# Editing a minibinder against pyrimidine dimer DNA glycosylase

The surface that this 65-residue minibinder covers on pyrimidine dimer DNA glycosylase is formed by helices and their neighboring loops. All structures and outcomes here are computed predictions, untested by experiment.

Target sequence: MRMWLVPPSHMCRKHLLGEHVELHMLLGTLKKGKSITGFLSGGLIDPCRMYKRHGELVREMERRGYAHNSPLTEEECTEALRDYDCSTAHIDINANALELRRRCRECARLIPPEAVQS

Starting binder: QSFDMVDLFDRKELKKIAEMLQKKMNPDPNSPEDREIARILAYILQKIDELPVSTIKRLLKKILN

Backbone model:
């Protein structure tokens, strides 16, 4: 589980909805003051991108006609992040696209080969 | 080392996650994968008080992988 940051239109239904739910889990984790060090050092999350990414996922869910009524406000994200340091966060979006293509047949059909070539 | 946010949660929190997934996933009945997801979520919620927390975590990770 991670913030993929791959274009939402390139993600299958399962991974699109999965990342959307993951962002709500991330917000809950931050509100409780739990450690996220392993996720940061593993390149799995960038919490400071949570609000923007949530909006990107919701727009694609709307385009597909999926139910998505789970609001996440910028103020809520900012408050939850006040005691966290995102400066070490780094997500390799190209590596994530390759991993989605590797593990998921549906994502492999949606992610064009040119999107993962360096 | 692989990290999964599901590992951070207790039984009460895992129940809420399973309920959220069930509501939001709205599985496609024509998809074998979606039917399996729906079956696993229903099983988790039916057995939420009986299953070991480690089992609930493993099943949710399978859905979210």

Each round edits the working design, the best binder so far, and edits carry forward only where stated.

## Round 1: D4F+M5I+F9W

In the binder's opening loop, Asp4 touches target Met1, Met5 lies against target Met25, Leu26 and Phe39, and Phe9 also meets that Met25. Introduced together, D4F+M5I+F9W is a predicted setback for binding. No reliable bound structure emerges, and the edits cannot be judged separately.

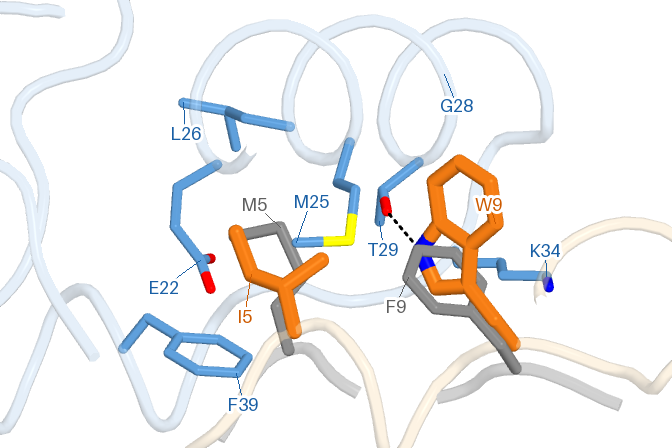
M5I and F9W near target Met25, Leu26 and Phe39, with old side chains gray, new ones orange and target residues blue. These views use one predicted model apiece and draw its polar contacts as dashes; the text follows the consensus of the predictions, so the two can differ.

## Round 2: K24R+E33T

Binder Lys24 rests on target His20 and hydrogen-bonds to Ser70, while binder Glu33 grazes target Lys14. Under K24R+E33T, the interface is expected to become weaker. The binder's placement is too uncertain to show why.

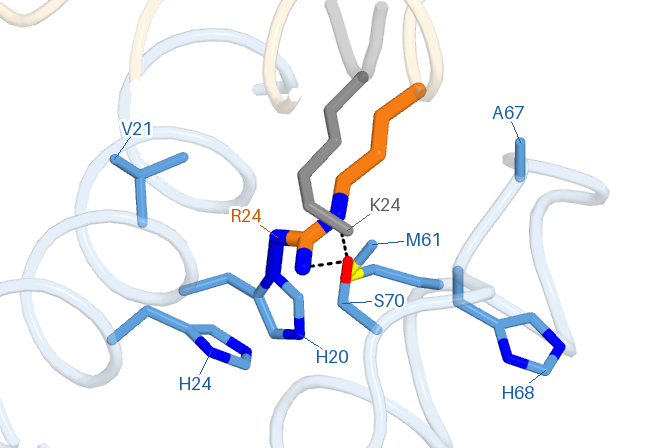
K24R beside target His20, His68 and Ser70.

## Round 3: L8I+E13N+E33Y

Binder Leu8 touches target Phe39 and makes a backbone hydrogen bond to Lys34. Binder Glu13 forms salt bridges with target Lys32 and Lys34, and binder Glu33 brushes target Lys14. What L8I+E13N+E33Y produces is much weaker predicted binding, with no dependable pose. Asparagine cannot form salt bridges, which may explain part of the loss.

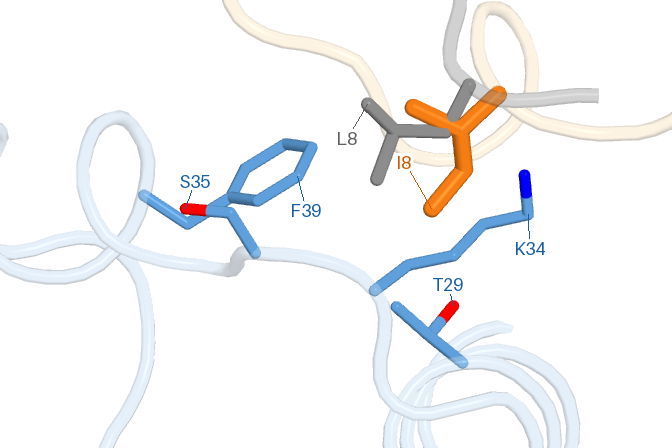
L8I beside target Thr29, Lys34 and Phe39.

## Round 4: N65D

The binder's terminal Asn65 hydrogen-bonds to target Arg103 and makes backbone hydrogen bonds to Lys14 and His15. When evaluated, N65D neither helps nor hurts predicted binding. Aspartate forms a salt bridge with Arg103, but the Lys14 bond disappears, as does the bridge from binder Glu13 to target Lys34. These changes may cancel.

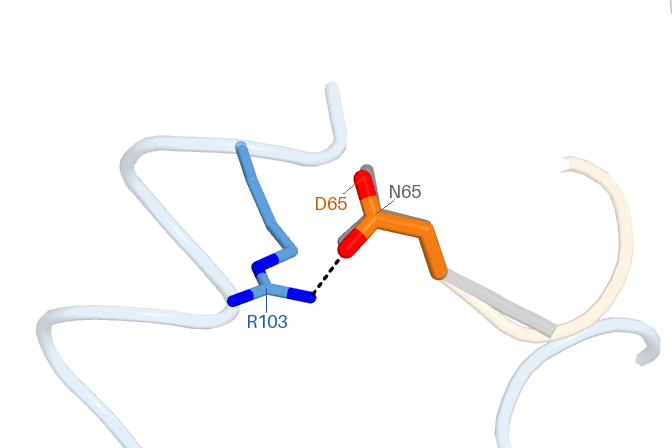
N65D beside target Arg103.

## Round 5: D4L

Binder Asp4, which touches target Met1, becomes a hydrophobic leucine. After D4L, the binder is predicted to bind more loosely. Its new contacts cannot be established, but this loop position may prefer a small polar side chain.

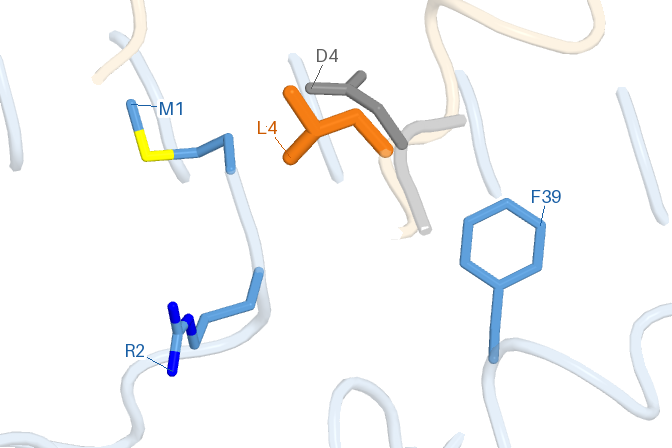
D4L near target Met1, Arg2 and Phe39.

## Round 6: M5Y

Binder Met5 sits among target Met25, Leu26 and Phe39. Introduced into the working design, M5Y is a setback for computed binding. No trustworthy pose results, though tyrosine's hydroxyl might lack a hydrogen-bond partner in such oily surroundings.

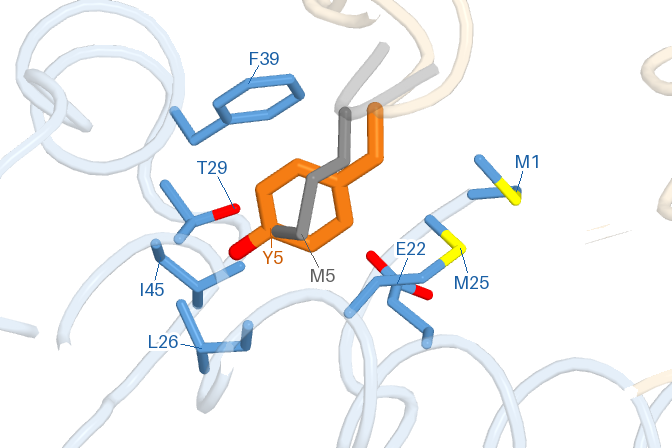
M5Y among target Met25, Leu26, Phe39 and Ile45.

## Round 7: D4E+V6D

Binder Asp4 and Val6 contact target Met1 and Met25, respectively. Under D4E+V6D, the modelled interface becomes far weaker, and its geometry is uncertain. Placing a charge against methionine is plausibly costly, although the longer side chain at position 4 may contribute.

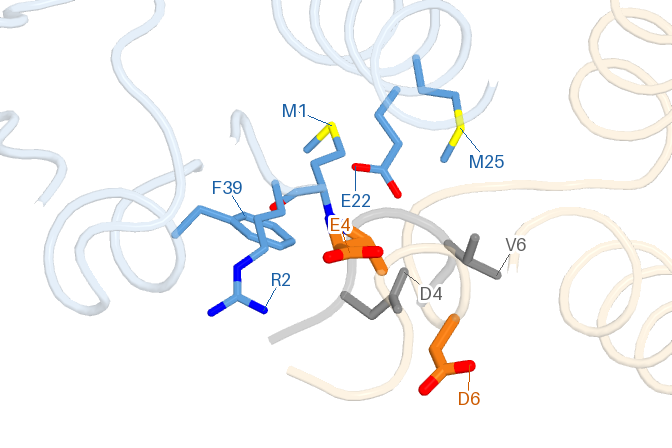
D4E and V6D near target Met1, Glu22 and Met25.

## Round 8: M20F+L64W+N65S

Binder Met20 lies on target Val21 and His24, binder Leu64 touches target Met1, and binder Asn65 bonds to target Lys14, His15 and Arg103. On evaluation, M20F+L64W+N65S hurts predicted binding. The larger rings may crowd the interface, but there is no reliable structure to confirm this.

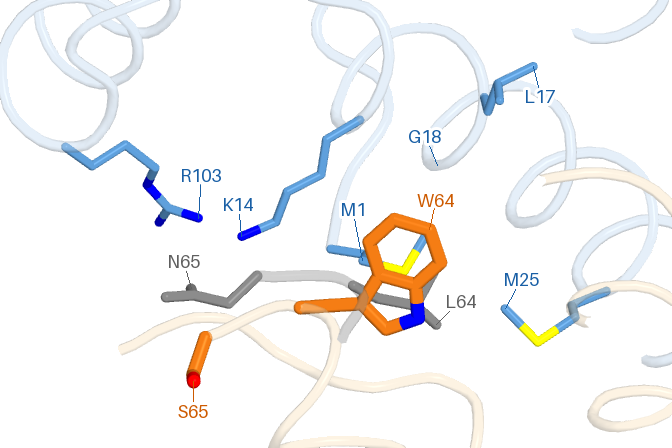
L64W and N65S near target Met1, Lys14 and Arg103.

## Round 9: D4S+K24E

Binder Asp4 meets target Met1, and binder Lys24 contacts target His20 and Ser70. After D4S+K24E, the binder is expected to bind tighter, and both edits join the working design.

Ser4 only skims target Met1 and Phe39, whereas Glu24 hydrogen-bonds to target His20 and Ser70 and lies against Met61 and His68. A carboxylate can accept hydrogen bonds from both histidine and serine, which suggests a reason for the gain, though neither edit is tested alone.

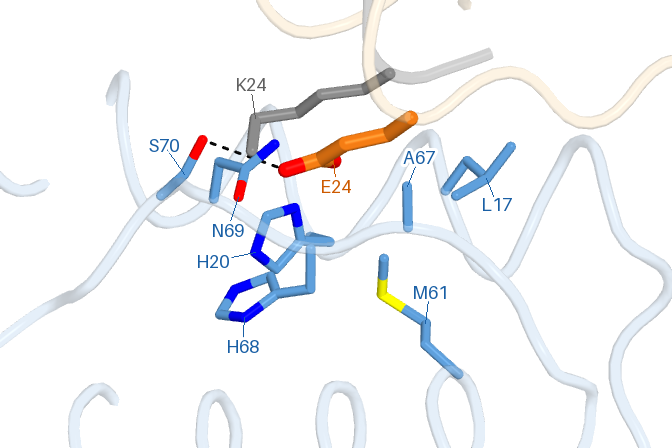
K24E among target His20, Met61, His68 and Ser70.

## Round 10: L21N

Binder Leu21 rests against target Val21. Introduced alone, L21N is a predicted setback for binding. Asparagine scarcely reaches the valine, suggesting that a polar amide is a poor substitute for a hydrocarbon on this nonpolar spot.

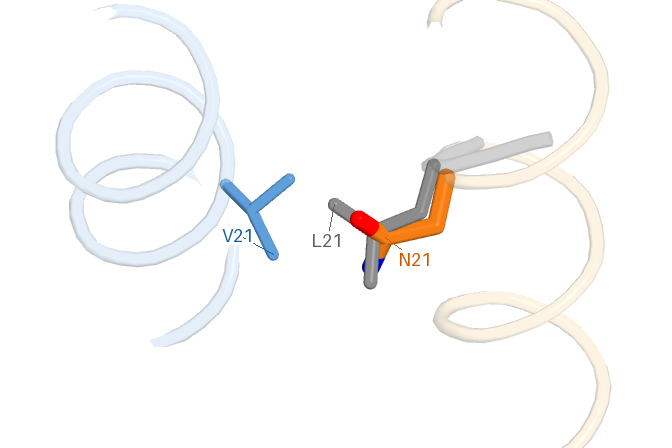
L21N beside target Val21.

## Round 11: L8F

Binder Leu8 now makes a backbone hydrogen bond to target Lys34 but no longer rests on Phe39. Under L8F, the interface is predicted to become stronger, and the edit is kept.

Phe8 trades that bond for packing against target Thr29, Lys34 and Phe39, while binder Phe9 gains contact with target Gly28 and Lys32. The broad ring probably covers surface that leucine leaves open.

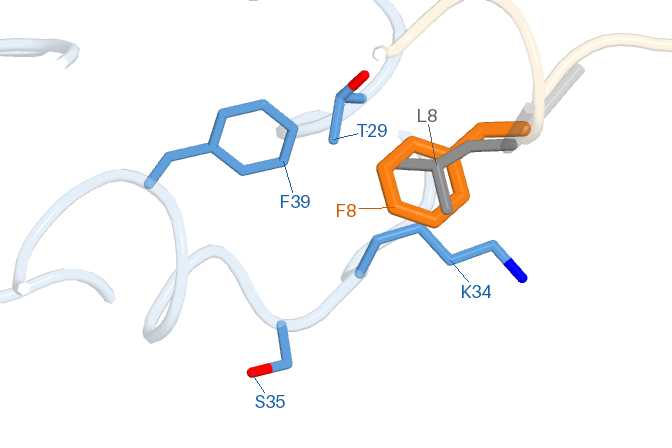
L8F among target Thr29, Lys34 and Phe39.

## Round 12: F3H+M5F+T55E

Binder Phe3 covers target Gly38, Phe39 and Leu44, and binder Met5 meets target Met25, Leu26, Phe39 and Ile45. Binder Thr55 has no lasting target contact. What F3H+M5F+T55E produces is essentially unaltered predicted binding.

His3 retains only Leu44, Phe5 adds target Thr29, and Glu55 still finds no steady partner. A gain at position 5 may offset a loss at position 3.

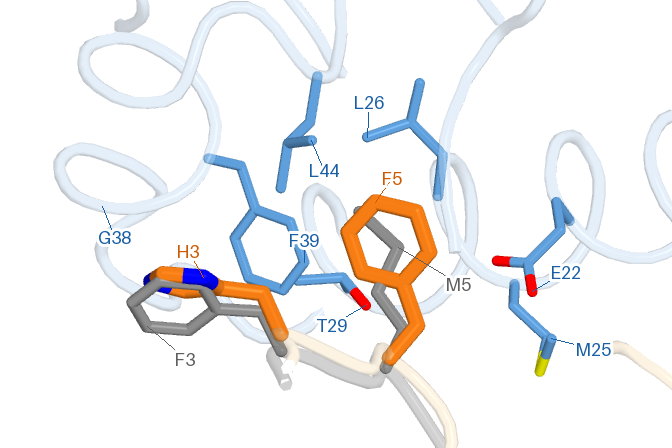
M5F and F3H near target Thr29, Phe39 and Leu44.

## Round 13: M25L

The binder's own Met25 leans on target Leu17. When evaluated, M25L neither helps nor hurts computed binding. Leucine only brushes target Arg13 and Leu17, so the methionine contact apparently contributes little.

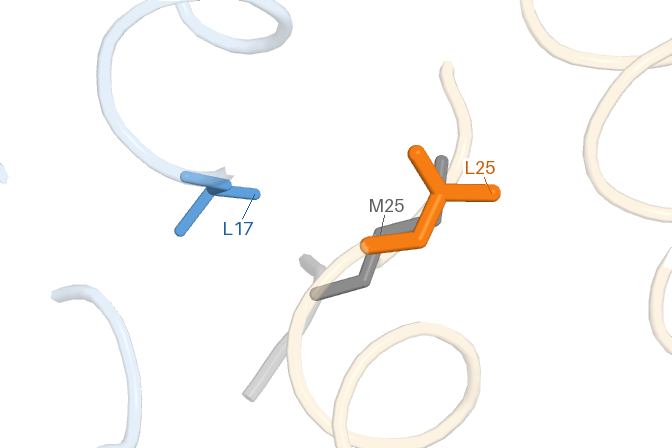
M25L beside target Leu17.

## Round 14: S4F+E24Y

Binder Ser4 skims target Met1 and Phe39. Binder Glu24 hydrogen-bonds to target His20 and Ser70 and touches Met61, Ala67 and His68. After S4F+E24Y, the binder is expected to bind more loosely.

Phe4 adds no real packing. Tyr24 bonds to the backbone of target Asn69 and Ser70 but merely rests against His20. Losing the carboxylate's bonds may matter, as may the bulk at position 4.

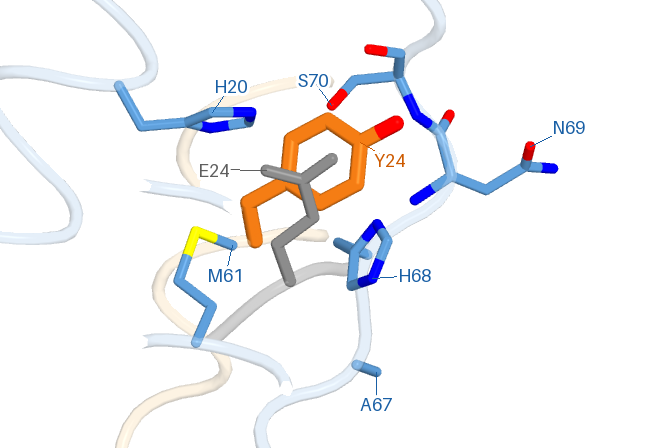
E24Y near target His20, His68, Asn69 and Ser70.

## Round 15: M5F+L21W+M25L

Binder Met5 occupies the hydrophobic patch around target Leu26 and Phe39, while binder Leu21 and Met25 touch target Val21 and Leu17, respectively. Introduced together, M5F+L21W+M25L is a predicted improvement for binding, and all three edits carry forward.

Phe5 extends to target Thr29, Trp21 stays on Val21, and Leu25 makes a backbone hydrogen bond to target Arg13. Since M25L alone is neutral, fuller nonpolar coverage by the rings is a plausible explanation, but neither ring can be credited separately.

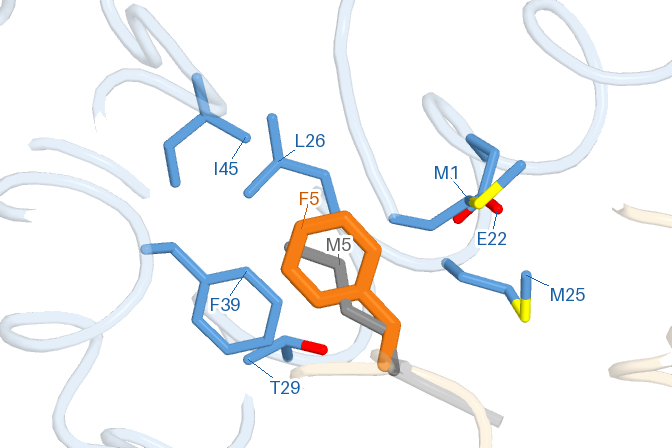
M5F among target Met25, Leu26, Thr29, Phe39 and Ile45.

## Round 16: F9L

Binder Phe9 spans target Met25, Gly28 and Lys32. Under F9L, the modelled interface becomes weaker. Leucine keeps Met25 and Gly28 but misses Lys32. Glycine leaves a shallow hollow on a helix, and a flat ring probably bridges it better than a short, branched side chain.

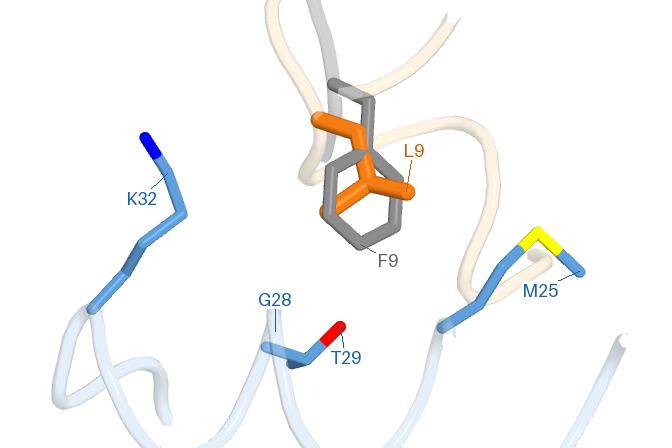
F9L beside target Met25, Gly28 and Lys32.

## Round 17: K23M+L25Y+D28R

Binder Lys23 grazes target Ala67 and Asn69. Binder Leu25 makes a backbone hydrogen bond to target Arg13, which binder Asp28 just reaches. What K23M+L25Y+D28R produces is tighter predicted binding, and the edits enter the working design.

Met23 settles on target Ala67, His68 and Asn69, Tyr25 lies against target Arg13 and Leu17, and Arg28 remains peripheral. Binder Glu24 exchanges its bonds to the backbone of target Asn69 and Ser70 for contacts with Arg13, Leu17 and Met61. The gain likely comes from turning glancing contacts into close packing.

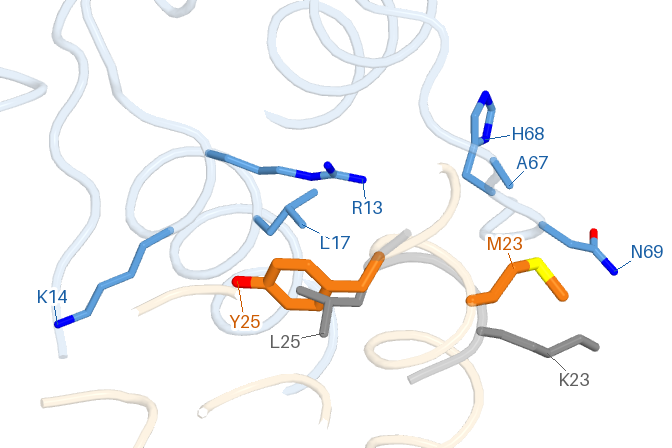
L25Y and K23M near target Arg13, Leu17, Ala67, His68 and Asn69.

## Round 18: M23K+Y25M

Binder Met23, on the target's Ala67 to Asn69 loop, and binder Tyr25, on target Arg13 and Leu17, revert to their starting residues. On evaluation, M23K+Y25M hurts predicted binding.

Both positions now touch only lightly, and binder Glu24 loses its recent gains. Because binder Arg28 is still present, the result points to Met23, Tyr25 or both as contributors.

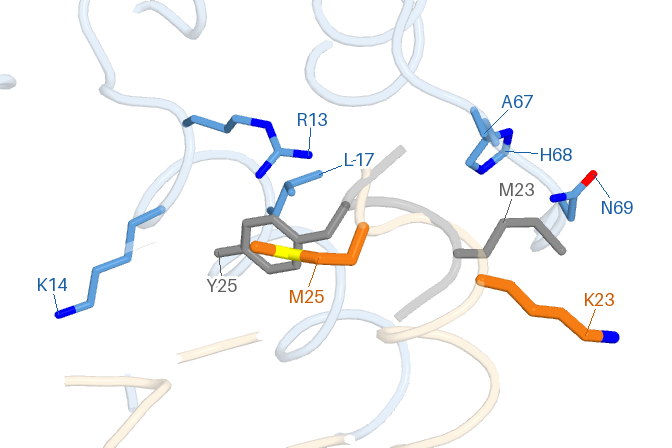
Y25M and M23K near target Arg13, Leu17, Ala67 and Asn69.

## Round 19: F5W+F9Q

Binder Phe5 contacts target Met1, Met25, Leu26, Thr29, Phe39 and Ile45, while binder Phe9 covers target Met25, Gly28 and Lys32. After F5W+F9Q, the binder is predicted to bind far more loosely.

Trp5 adds target Ile36, and Gln9 hydrogen-bonds to Thr29 but leaves Gly28 and Lys32. As with F9L, losing the ring is a likely cost, though tryptophan may also be too large for its site.

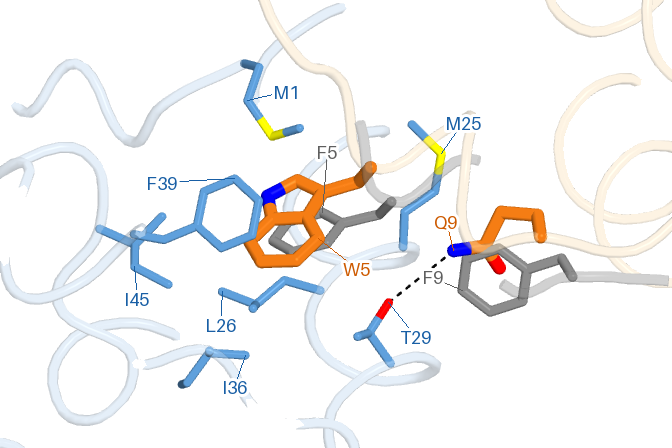
F5W and F9Q near target Met25, Thr29, Ile36 and Phe39.

## What this target wants from a binder

The best design is the one from round 17, which carries D4S+M5F+L8F+L21W+K23M+K24E+M25Y+D28R. Its interface is modelled with confidence, and its predicted binding is far better than the starting binder's.

Final binder: QSFSFVDFFDRKELKKIAEMWQMEYNPRPNSPEDREIARILAYILQKIDELPVSTIKRLLKKILN

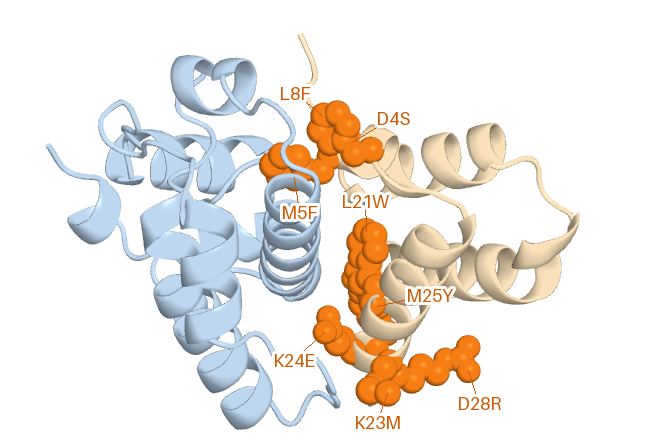
The whole final complex, with the target pale blue, the binder pale orange and side chains that differ from the start as orange spheres.

The predictions favor an aromatic binder loop over the patch around target Met25, Thr29 and Phe39, with phenylalanine at positions 3, 5, 8 and 9. The evidence is most direct at 8 and 9, where phenylalanine outperforms leucine in single edits. Nearby, binder Val6 stays nonpolar and Glu13 pairs with target Lys32.

Along the binder's first helix, they favor hydrophobic residues at 20 and 21 over target Val21. Combined edits also support glutamate at 24 facing target His20, flanked by methionine at 23 on the target's His68 loop and tyrosine at 25 on target Arg13 and Leu17.

The predictions argue against leucine at binder position 4, tyrosine at 5, asparagine at 21 and removing the ring at 9. Less certainly, because other edits accompany them, they also disfavor adding a negative charge at 6 or removing the one at 13.